# Strand pairing on a Sigma-70-like protein: replacements in a 92-residue minibinder

## The surface under the binder

The target is a Sigma-70-like protein from Kutzneria, and the sequence shown may be one domain of it.

Target sequence: MRTSVQLRGEEEIGDRSYAVHVRMDTDLTVTVELEAQLPDGAVVAEGSFILPASDLVPAGELIEATLRGLATVRGGGKVSSRARPAPANAGTPWSAEQDDELRRLWTEGDQPIAELGRHFGRSRAAIKARLSHLGLDPDDPERGTQPRHDITKP

Starting binder: NPPAIQLRIQIIIKKISDDEVEVTLILEAKLSDNVREMKTKVEVEKKGNSWEVKVRIYITMITDKGHLRRIEIEITVESEGDATPIVNIEIN

Predicted structure:
């Protein structure tokens, strides 16, 4: 018997859409991913980290307390959302050629999702959603990353 | 501080025949007044000689700061062979 748990949280904060995805691997290692976007697809927050499952609550409390401390010092000033422009193809439909190229790059390459986003002019969230649509698991660490042994010889 | 959402989740998978399982979801929830909606979904799929059971719990709430928050919990249970598992999960 195998059991896995994933949690996804989403929250609208002002005009930003925040999303957090948490999954636990079989070795009790937890991956946390966060992204926030403006309505035009501009990314205003992103990050990921990995920690032991036993540290989820205390690490979360530390992160919250530290962030709250910074906000208190600045007097709650307005945060600029113009640090990163919207990806060029945000909101644009995927063509069949783009789908084929994404599938190939995912299964035959080792590019991080962030680089795939830059390649296609899409957010990391859009890349993950499209991979899932194509039947590929964006959270699979073995995503078909191909060893380069044939190039370097056995 | 007490958590706004406390869940105790029990999933019981009972083999009825070689081609059928019965899934019972027992959900005990202590929810704050800020929770507006909670929905559950159970999906069952036979994969060769094993079963995959997915339980999804969707929660919609308004935070203390007035933000709309949506939470999705997904539990996947893979049962191999003739096992009749009972899965217990507590979320605080």
């Amino acid at each position: 018997m195998r059991t896995s748990v994933q949690l996804r949280g989403e929250e609208e904060i002002g005009d930003r859409s925040y999303a957090v995805h948490v999954r636990m691997d079989t070795d009790l290692t937890v991956t946390v991913e966060l992204e926030a976007q403006l309505p035009d697809g501009a990314v205003v927050a992103e990050g990921s980290f990995i920690l032991p499952a036993s540290d989820l609550v205390p690490a979360g409390e530390l992160i919250e307390a530290t962030l709250r401390g910074l906000a208190t010092v600045r007097g709650g000033g307005k945060v600029s959302s113009r640090a990163r422009p919207a990806p060029a193809n945000a909101g644009t439909p995927w063509s069949a050629e783009q789908d084929d190229e994404l599938r190939r790059l995912w299964t035959e390459g080792d590019q991080p999702i962030a680089e795939l986003g830059r390649h296609f002019g899409r957010s990391r969230a859009a890349i993950k959603a499209r991979l899932s649509h194509l039947g590929l698991d964006p959270d699979d660490p073995e995503r078909g990353t191909q060893p380069r042994h044939d190039i370097t010889k056995p | 501080n007490p958590p706004a959402i406390q869940l105790r989740i029990q999933i019981i998978i009972k083999k009825i025949s070689d081609d059928e399982v019965e899934v019972t979801l027992i959900l005990e929830a202590k929810l704050s007044d800020n929770v507006r909606e909670m929905k559950t979904k159970v999906e069952v799929e036979k994969k060769g000689n094993s079963w995959e059971v997915k339980v999804r719990i969707y929660i919609t709430m308004i935070t203390d700061k007035g933000h709309l928050r949506r939470i999705e919990i997904e539990i996947t249970v893979e049962s191999e062979g003739d096992a009749t598992p009972i899965v217990n999960i507590e979320i605080n």

The binder covers an extended stretch near the start of the target, from Met1 to Ile13. Its own fifth strand, residues 67 to 78, lies antiparallel to this stretch. Binder residues 68, 70, 72, 74, 76 and 78 form backbone hydrogen bonds with the target's Glu12, Glu10, Arg8, Gln6, Ser4 and Arg2. Residues between them use their side chains: Arg69 forms a salt bridge with Glu11, His67 hydrogen-bonds to Glu11, and Ile73, Ile75 and Val77 cover Leu7, Val5 and Met1. Pro85 and Val87 also rest on Met1.

Structures and changes in binding alike are computed here; nothing is measured at the bench. Each trial is compared with the incumbent, the best design so far, which at first is the starting binder.

## 1. Trial 1: p.Leu68Met

The replacement p.Leu68Met falls on strand 5, where Leu68 pairs through its backbone with the target's Glu12. Predicted binding strength for this variant seems level with the incumbent's, so the starting binder stays. Met68 keeps the same backbone hydrogen bond. Both side chains are nonpolar and of similar size, which probably explains the small effect.

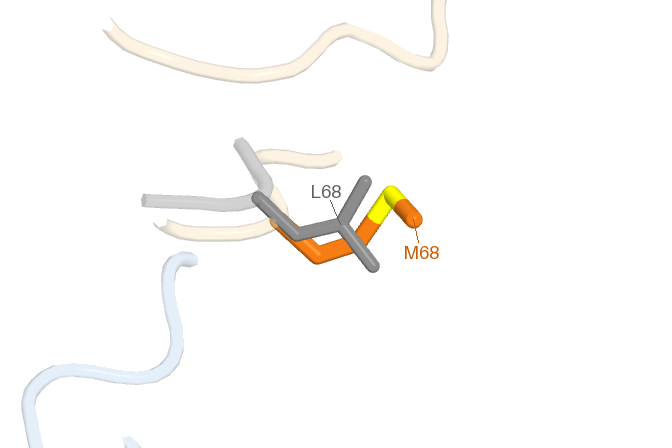
Close-up of p.Leu68Met, with the old side chain in gray and the new one in orange; no target residue is near enough to be drawn. Here and below, any dashes link polar atoms that lie close in one sampled model; a bond that most other predictions lack is treated as absent in the text.

## 2. Trial 2: p.Arg70His

Arg70, also on strand 5, pairs through its backbone with the target's Glu10. The replacement is p.Arg70His. According to the prediction, this variant binds the target worse than the incumbent, which is retained. The backbone hydrogen bond survives, so the listed contacts do not account for the drop. One inference is that a full positive charge suits a position facing Glu10 better than histidine, which is largely neutral at physiological pH.

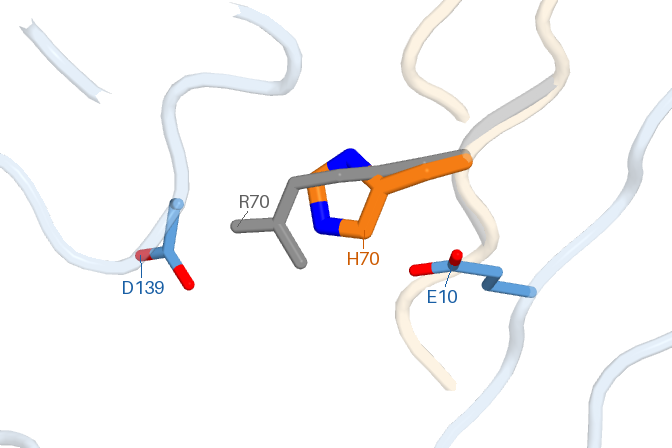
Close-up of p.Arg70His, the old binder laid onto the new pose, with the target's Glu10 and Asp139 drawn.

## 3. Trial 3: p.Glu74Met

Glu74 sits mid-strand and touches the target only through its backbone hydrogen bond with Gln6. The replacement is p.Glu74Met. With it in place, the binder is predicted to match the incumbent, which therefore stands. Met74 keeps the backbone bond and adds side-chain contact with Gln6, while Val87 loses its contact with the target's Met1. The gain and the loss may offset each other.

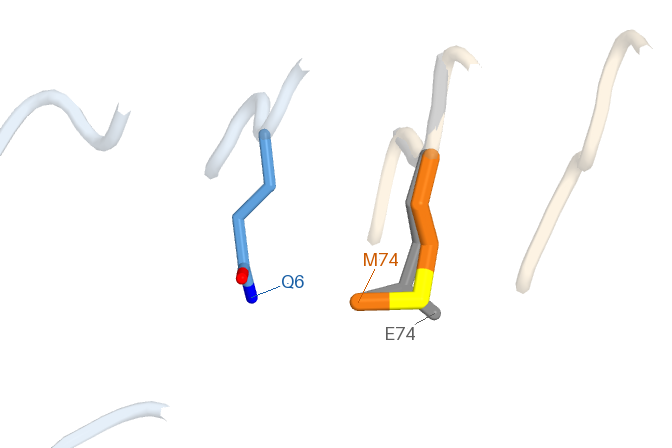
Close-up of p.Glu74Met, with the target's Gln6 drawn.

## 4. Trial 4: p.Glu74Ile

The same position is changed again, from the same starting residue, by p.Glu74Ile. Variant p.Glu74Ile, scored against the target: a predicted gain in affinity. It becomes the new incumbent. Ile74 keeps the backbone bond to Gln6 and lies against that residue's side chain, as Met74 does. Elsewhere, Lys54 gains a salt bridge with the target's Asp110 and Lys39 reaches Pro141, though Glu43 comes near Asp110 and Ile75 loses Val5. The extra charge pairing may help, but the contacts do not settle why isoleucine outranks methionine.

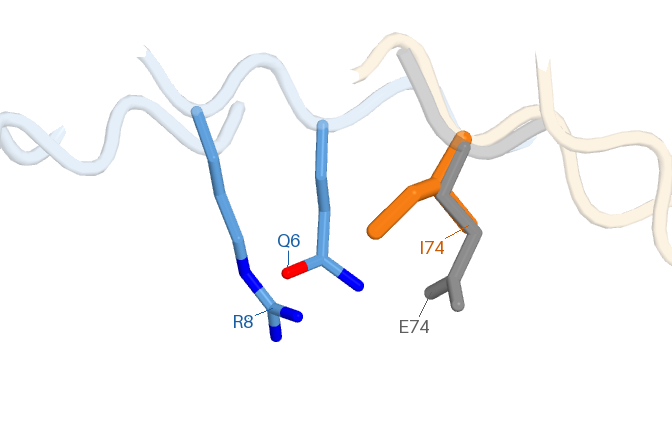
Close-up of p.Glu74Ile, the old binder laid onto the new pose, with the target's Gln6 and Arg8 drawn.

## 5. Trial 5: p.Arg69Phe

Arg69 points its side chain at the target's Glu11, touching it and forming a salt bridge. The replacement is p.Arg69Phe. Summary: a large predicted setback, and the p.Glu74Ile design remains the incumbent. The model gives no reliable placement for this variant, so its new contacts cannot be read. Phenylalanine carries no charge to answer Glu11, a likely part of the loss.

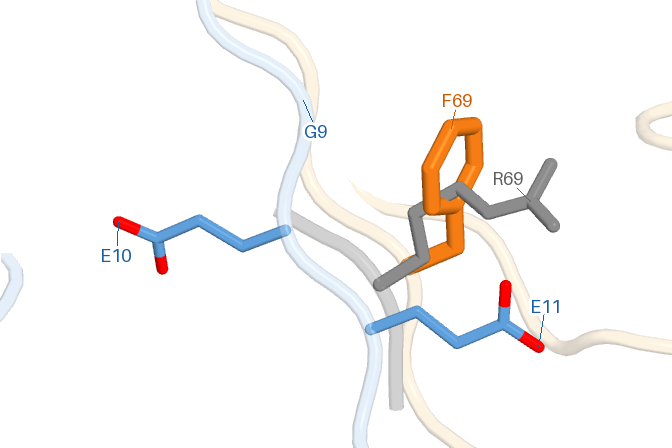
Close-up of p.Arg69Phe, with the target's Gly9, Glu10 and Glu11 drawn.

## 6. Trial 6: p.Asp19Met

Asp19 lies in a loop and has no steady contact with the target. The replacement is p.Asp19Met. Basically, it pushes predicted binding sharply downward, and the incumbent is unchanged. The variant's pose is too uncertain to interpret. Since Asp19 touches nothing on the target, the contacts offer no explanation.

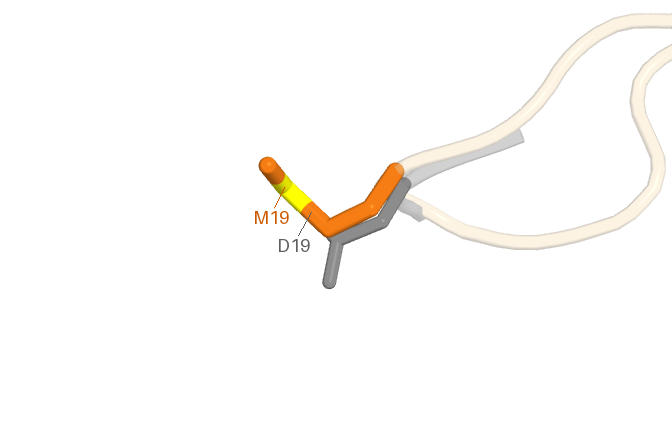
Close-up of p.Asp19Met, the variant laid onto the earlier design's pose; no target residue is near enough to be drawn.

## 7. Trial 7: p.Lys39Leu + p.Val44Ile + p.Arg69Lys

Three replacements arrive together. Lys39, on strand 3, rests against the target's Pro141; Val44, on the same strand, has no steady contact; Arg69 holds its salt bridge with Glu11. Predicted binding strength for the combination seems far lower than the incumbent's, which is kept. Again no pose is trustworthy. Lysine preserves the positive charge at position 69, so charge alone does not explain the result, and the trial cannot say which replacement does the damage.

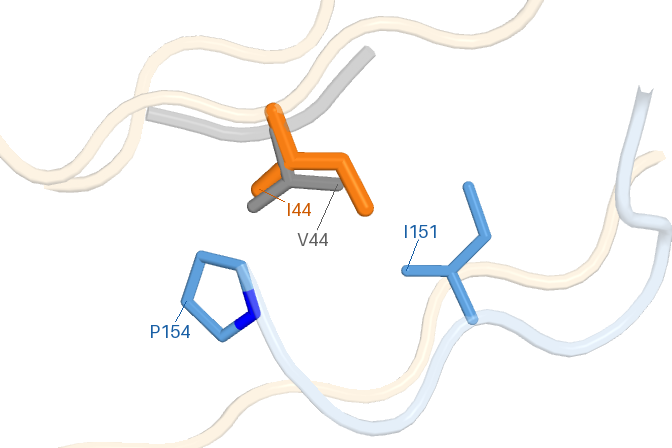
Close-up of p.Val44Ile, the variant laid onto the earlier design's pose, with the target's Ile151 and Pro154 drawn.

## 8. Trial 8: p.Arg56Tyr

Arg56, on strand 4, forms a salt bridge with the target's Asp110 while sitting near the like-charged Arg8. The replacement is p.Arg56Tyr. According to the prediction, the variant binds the target worse than the incumbent, which holds its place. Tyr56 makes no steady contact. Lys54 also loses its salt bridge with Asp110 and Lys39 its contact with Pro141, although Ile75 regains Val5. The loss of positive charge opposite an aspartate is the likely reason.

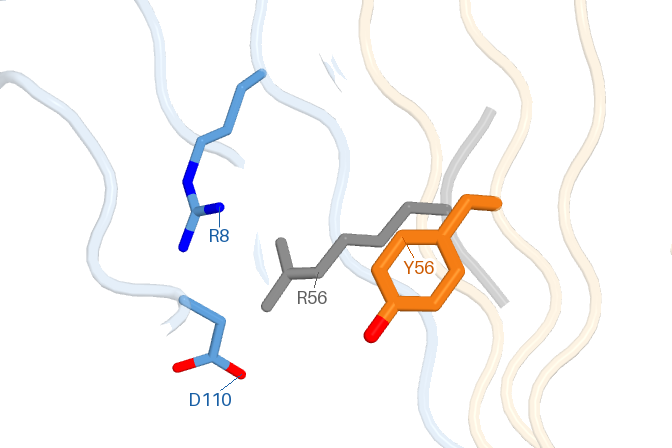
Close-up of p.Arg56Tyr, with the target's Arg8 and Asp110 drawn.

## 9. Trial 9: p.Thr76Tyr

Thr76, on strand 5, contributes only a backbone hydrogen bond with the target's Ser4. The replacement is p.Thr76Tyr. With it in place, the binder is predicted to outbind the incumbent, and it takes over that role. The pose shifts. Tyr76 keeps the Ser4 pairing, and its side chain hydrogen-bonds to Asp137 and to the backbone of Asp139 and Asp140, while also resting on Asp139, Asp140 and Pro141. Lys54 trades Asp110 for Asp137, and Arg56 now bridges Asp137 and Asp139. A large aromatic side chain with a polar hydroxyl plausibly suits this loop better than small threonine.

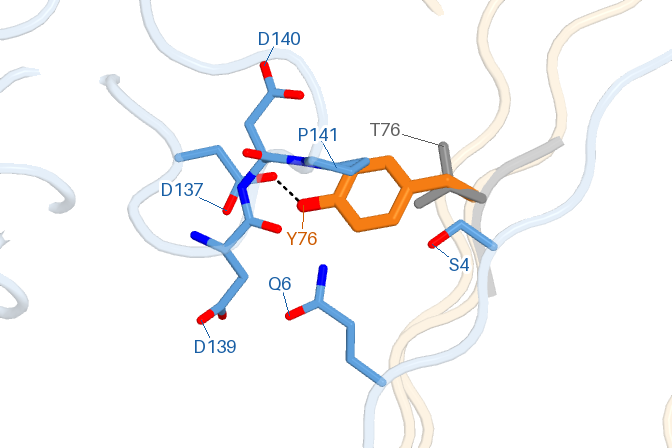
Close-up of p.Thr76Tyr, the old binder laid onto the new pose, with the target's Ser4, Gln6, Asp137, Asp139, Asp140 and Pro141 drawn.

## 10. Trial 10: p.Glu72Ile + p.Glu80Asp + p.Thr84Val

In the shifted pose, Glu72 pairs through its backbone with the target's Arg8 but has its negative charge close to Asp139. Glu80 and Thr84 are loop residues; the first has no steady contact and the second only a marginal one with Met1. All three are replaced. Variant p.Glu72Ile + p.Glu80Asp + p.Thr84Val, scored against the target: a predicted gain in affinity. It becomes the incumbent. Ile72 keeps the backbone bond and lies against Arg8, while Asp80 and Val84 have no steady contact. Removing a negative charge from beside Asp139 is a plausible benefit, but no single replacement is isolated.

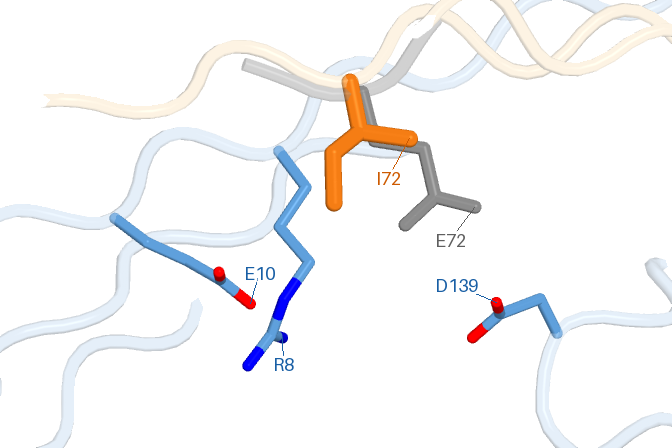
Close-up of p.Glu72Ile, with the target's Arg8, Glu10 and Asp139 drawn.

## 11. Trial 11: p.Arg69Tyr

Arg69 still forms its salt bridge with the target's Glu11. The replacement is p.Arg69Tyr. Summary: a large predicted setback, leaving the incumbent in place. No dependable pose emerges. Tyrosine brings a hydroxyl but no positive charge, which probably leaves Glu11 poorly matched.

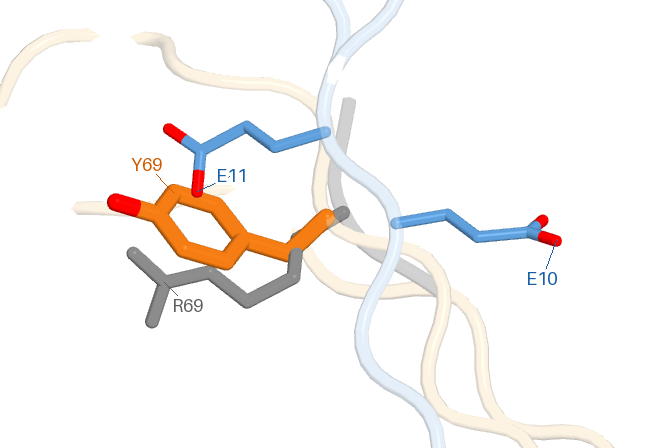
Close-up of p.Arg69Tyr, the variant laid onto the earlier design's pose, with the target's Glu10 and Glu11 drawn.

## 12. Trial 12: p.Lys54Ala + p.Leu68Phe + p.Arg69Ile

Lys54 forms a salt bridge with the target's Asp137, Leu68 pairs with Glu12 through its backbone, and Arg69 bridges Glu11. All three are replaced. Basically, the combination pushes predicted binding far downward, and the incumbent stays. The pose cannot be relied on. Two positive charges facing acidic residues vanish together, a likely contributor, though the shares cannot be separated.

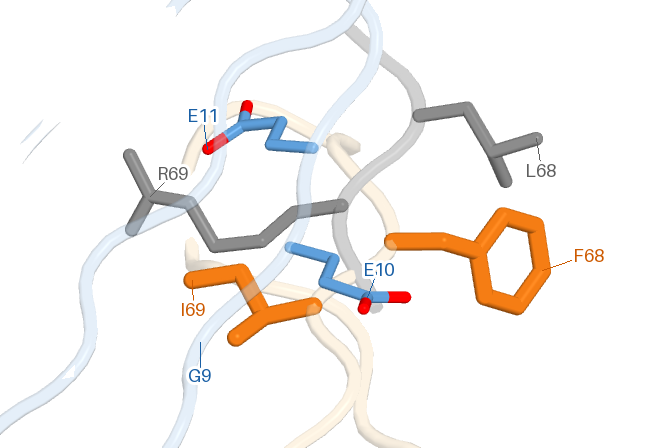
Close-up of p.Arg69Ile and p.Leu68Phe, with the target's Gly9, Glu10 and Glu11 drawn.

## 13. Trial 13: p.Arg70Tyr + p.Ile74Leu + p.Ile75Asp

Arg70 now adds a salt bridge to its backbone pairing with the target's Glu10. Ile74 pairs with and covers Gln6, and Ile75 rests on Val5. All three are replaced. Predicted binding strength seems far lower than the incumbent's, which is retained. No clear pose results. Placing a charged aspartate against nonpolar Val5 may contribute, but the trial does not isolate it.

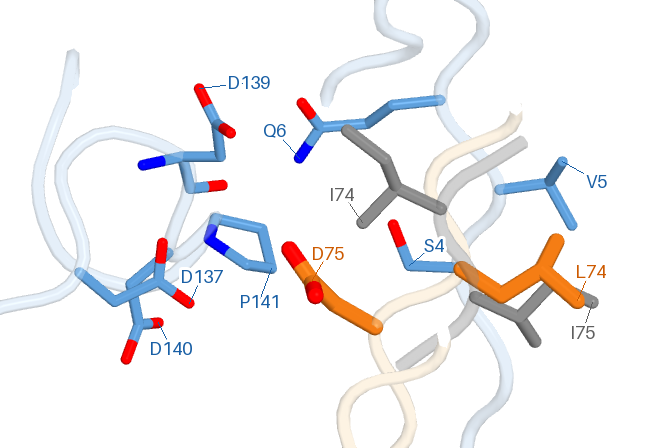
Close-up of p.Ile74Leu and p.Ile75Asp, the variant laid onto the earlier design's pose, with the target's Ser4, Val5, Gln6, Asp137, Asp139, Asp140 and Pro141 drawn.

## 14. Trial 14: p.Arg56Ala + p.Arg70Ala + p.Ile75Asn

Arg56 bridges the target's Asp137 and Asp139, Arg70 bridges Glu10, and Ile75 covers Val5. All three are replaced. According to the prediction, this variant binds the target far worse than the incumbent, which does not change. Its placement is unreliable. The loss of two positive charges near acidic residues probably matters, with the polar asparagine as a possible further cost.

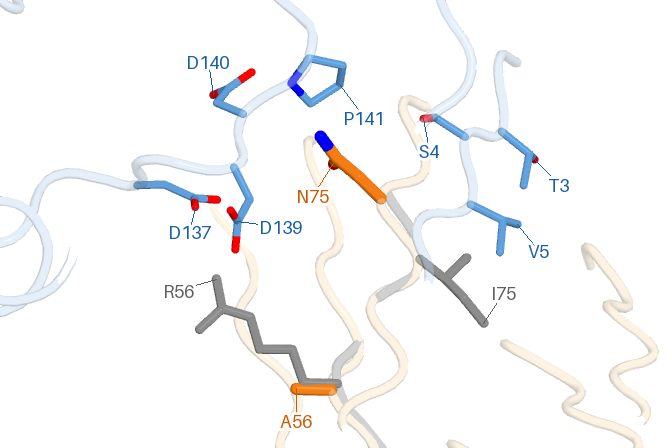
Close-up of p.Ile75Asn and p.Arg56Ala, the variant laid onto the earlier design's pose, with the target's Thr3, Ser4, Val5, Asp137, Asp139, Asp140 and Pro141 drawn.

## 15. Trial 15: p.Lys54Arg + p.Ile72Ser + p.Glu78Tyr

Lys54 bridges the target's Asp137, and Ile72 pairs with and covers Arg8. Glu78 pairs with Arg2 through its backbone and a salt bridge, though it sits near the like-charged Glu142. All three are replaced. With them in place, the binder is predicted to underperform the incumbent, which is kept. Arg54 finds no steady contact, Ser72 retains only its backbone bond, and Tyr78 lies against Arg2 without the salt bridge. Arg56 loses its bridge to Asp137 and Arg70 its bridge to Glu10. Fewer charge pairs are the likely common cost.

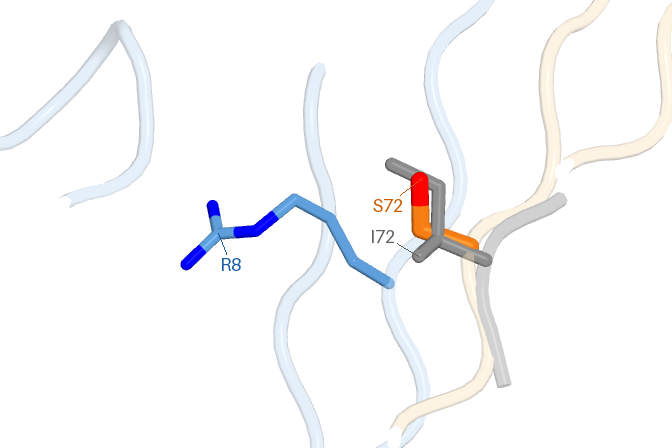
Close-up of p.Ile72Ser, the old binder laid onto the new pose, with the target's Arg8 drawn.

## 16. Trial 16: p.Glu52Tyr

Glu52, on strand 4, places its negative charge near the target's Asp140 and Glu142. The replacement is p.Glu52Tyr. Variant p.Glu52Tyr, scored against the target: a predicted loss in affinity. The incumbent remains. The pose shifts, and Tyr52 has no steady contact. Lys39 and Lys41 gain Pro141, but Lys54 and Arg56 lose their salt bridges with Asp137, and Tyr76 its hydrogen bond there. These losses may outweigh the relief of like charges.

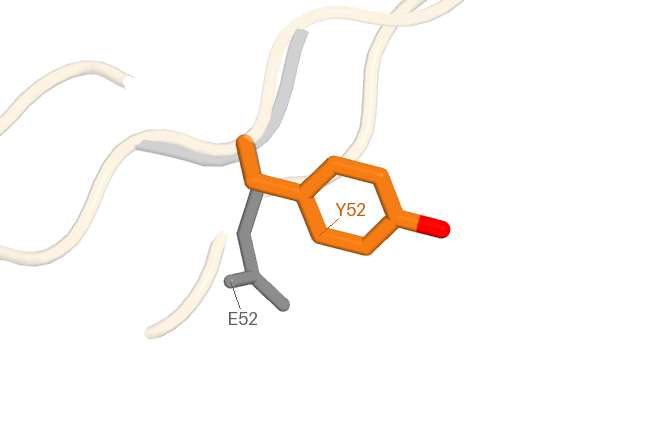
Close-up of p.Glu52Tyr, the old binder laid onto the new pose; no target residue is near enough to be drawn.

## 17. Trial 17: p.Arg69Glu

Arg69 again starts from its salt bridge with the target's Glu11. The replacement is p.Arg69Glu. Summary: a large predicted setback, and the incumbent stands. No pose is dependable. Glutamate reverses the charge, so repulsion from Glu11 is the likely reason.

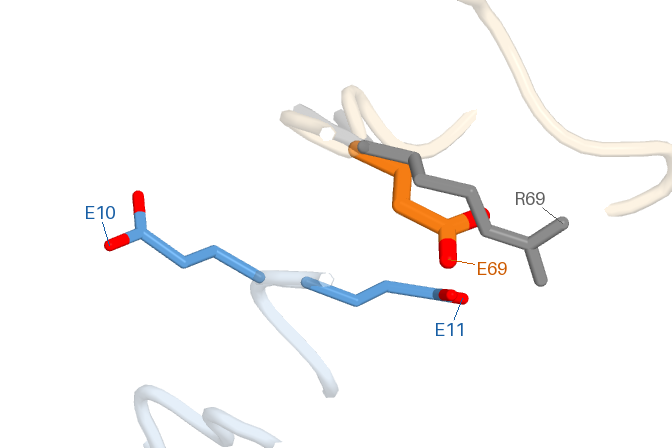
Close-up of p.Arg69Glu, the variant laid onto the earlier design's pose, with the target's Glu10 and Glu11 drawn.

## The best design

The overall best is the design from trial 10, carrying p.Glu72Ile + p.Glu74Ile + p.Thr76Tyr + p.Glu80Asp + p.Thr84Val. Its predicted binding is far better than that of the starting binder.

Final design: NPPAIQLRIQIIIKKISDDEVEVTLILEAKLSDNVREMKTKVEVEKKGNSWEVKVRIYITMITDKGHLRRIIIIIYVESDGDAVPIVNIEIN

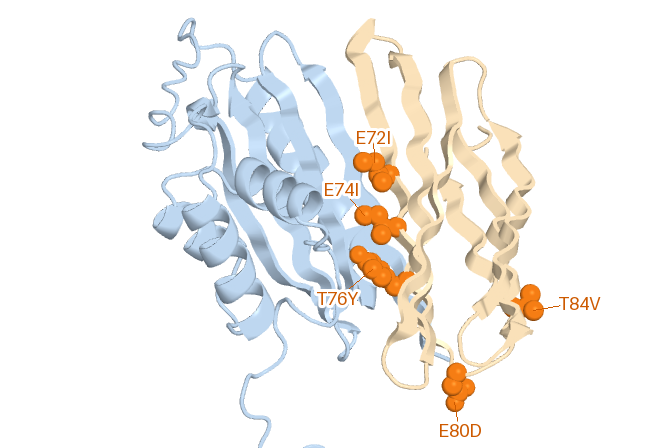
The whole final complex, with the target in pale blue, the binder in pale orange and the side chains that differ from the start as orange spheres.

## What this target wants from a binder

The predictions favor a strand that pairs with the target's Arg2 to Glu12 and carries side chains matched to each neighbor. Position 69 is the most sensitive: arginine faces Glu11, and phenylalanine, tyrosine and glutamate each fail badly alone. Lysine and isoleucine fail only in combinations, so their own cost is unknown. Position 70 also favors arginine near Glu10; histidine alone is worse, while tyrosine and alanine are tested only in company.

Position 74 favors isoleucine over glutamate, with methionine no better than glutamate. Position 76 favors tyrosine, which reaches the loop from Asp137 to Pro141. Isoleucine at 72 looks suitable beside Arg8, but its evidence comes from combined replacements. The same doubt covers position 75, where nonpolar isoleucine faces Val5 and polar substitutes appear only in failing combinations.

On strand 4, basic residues at 54 and 56 suit the acidic loop. Tyrosine at 56 is worse alone, whereas the changes at 54 are never isolated. What to avoid, then, is losing positive charge opposite Glu10, Glu11 and Asp137, or placing negative charge there. Two cautions remain: replacing Glu52 is predicted to hurt despite its acidic neighbors, and replacing Asp19 hurts greatly without any contact to explain it.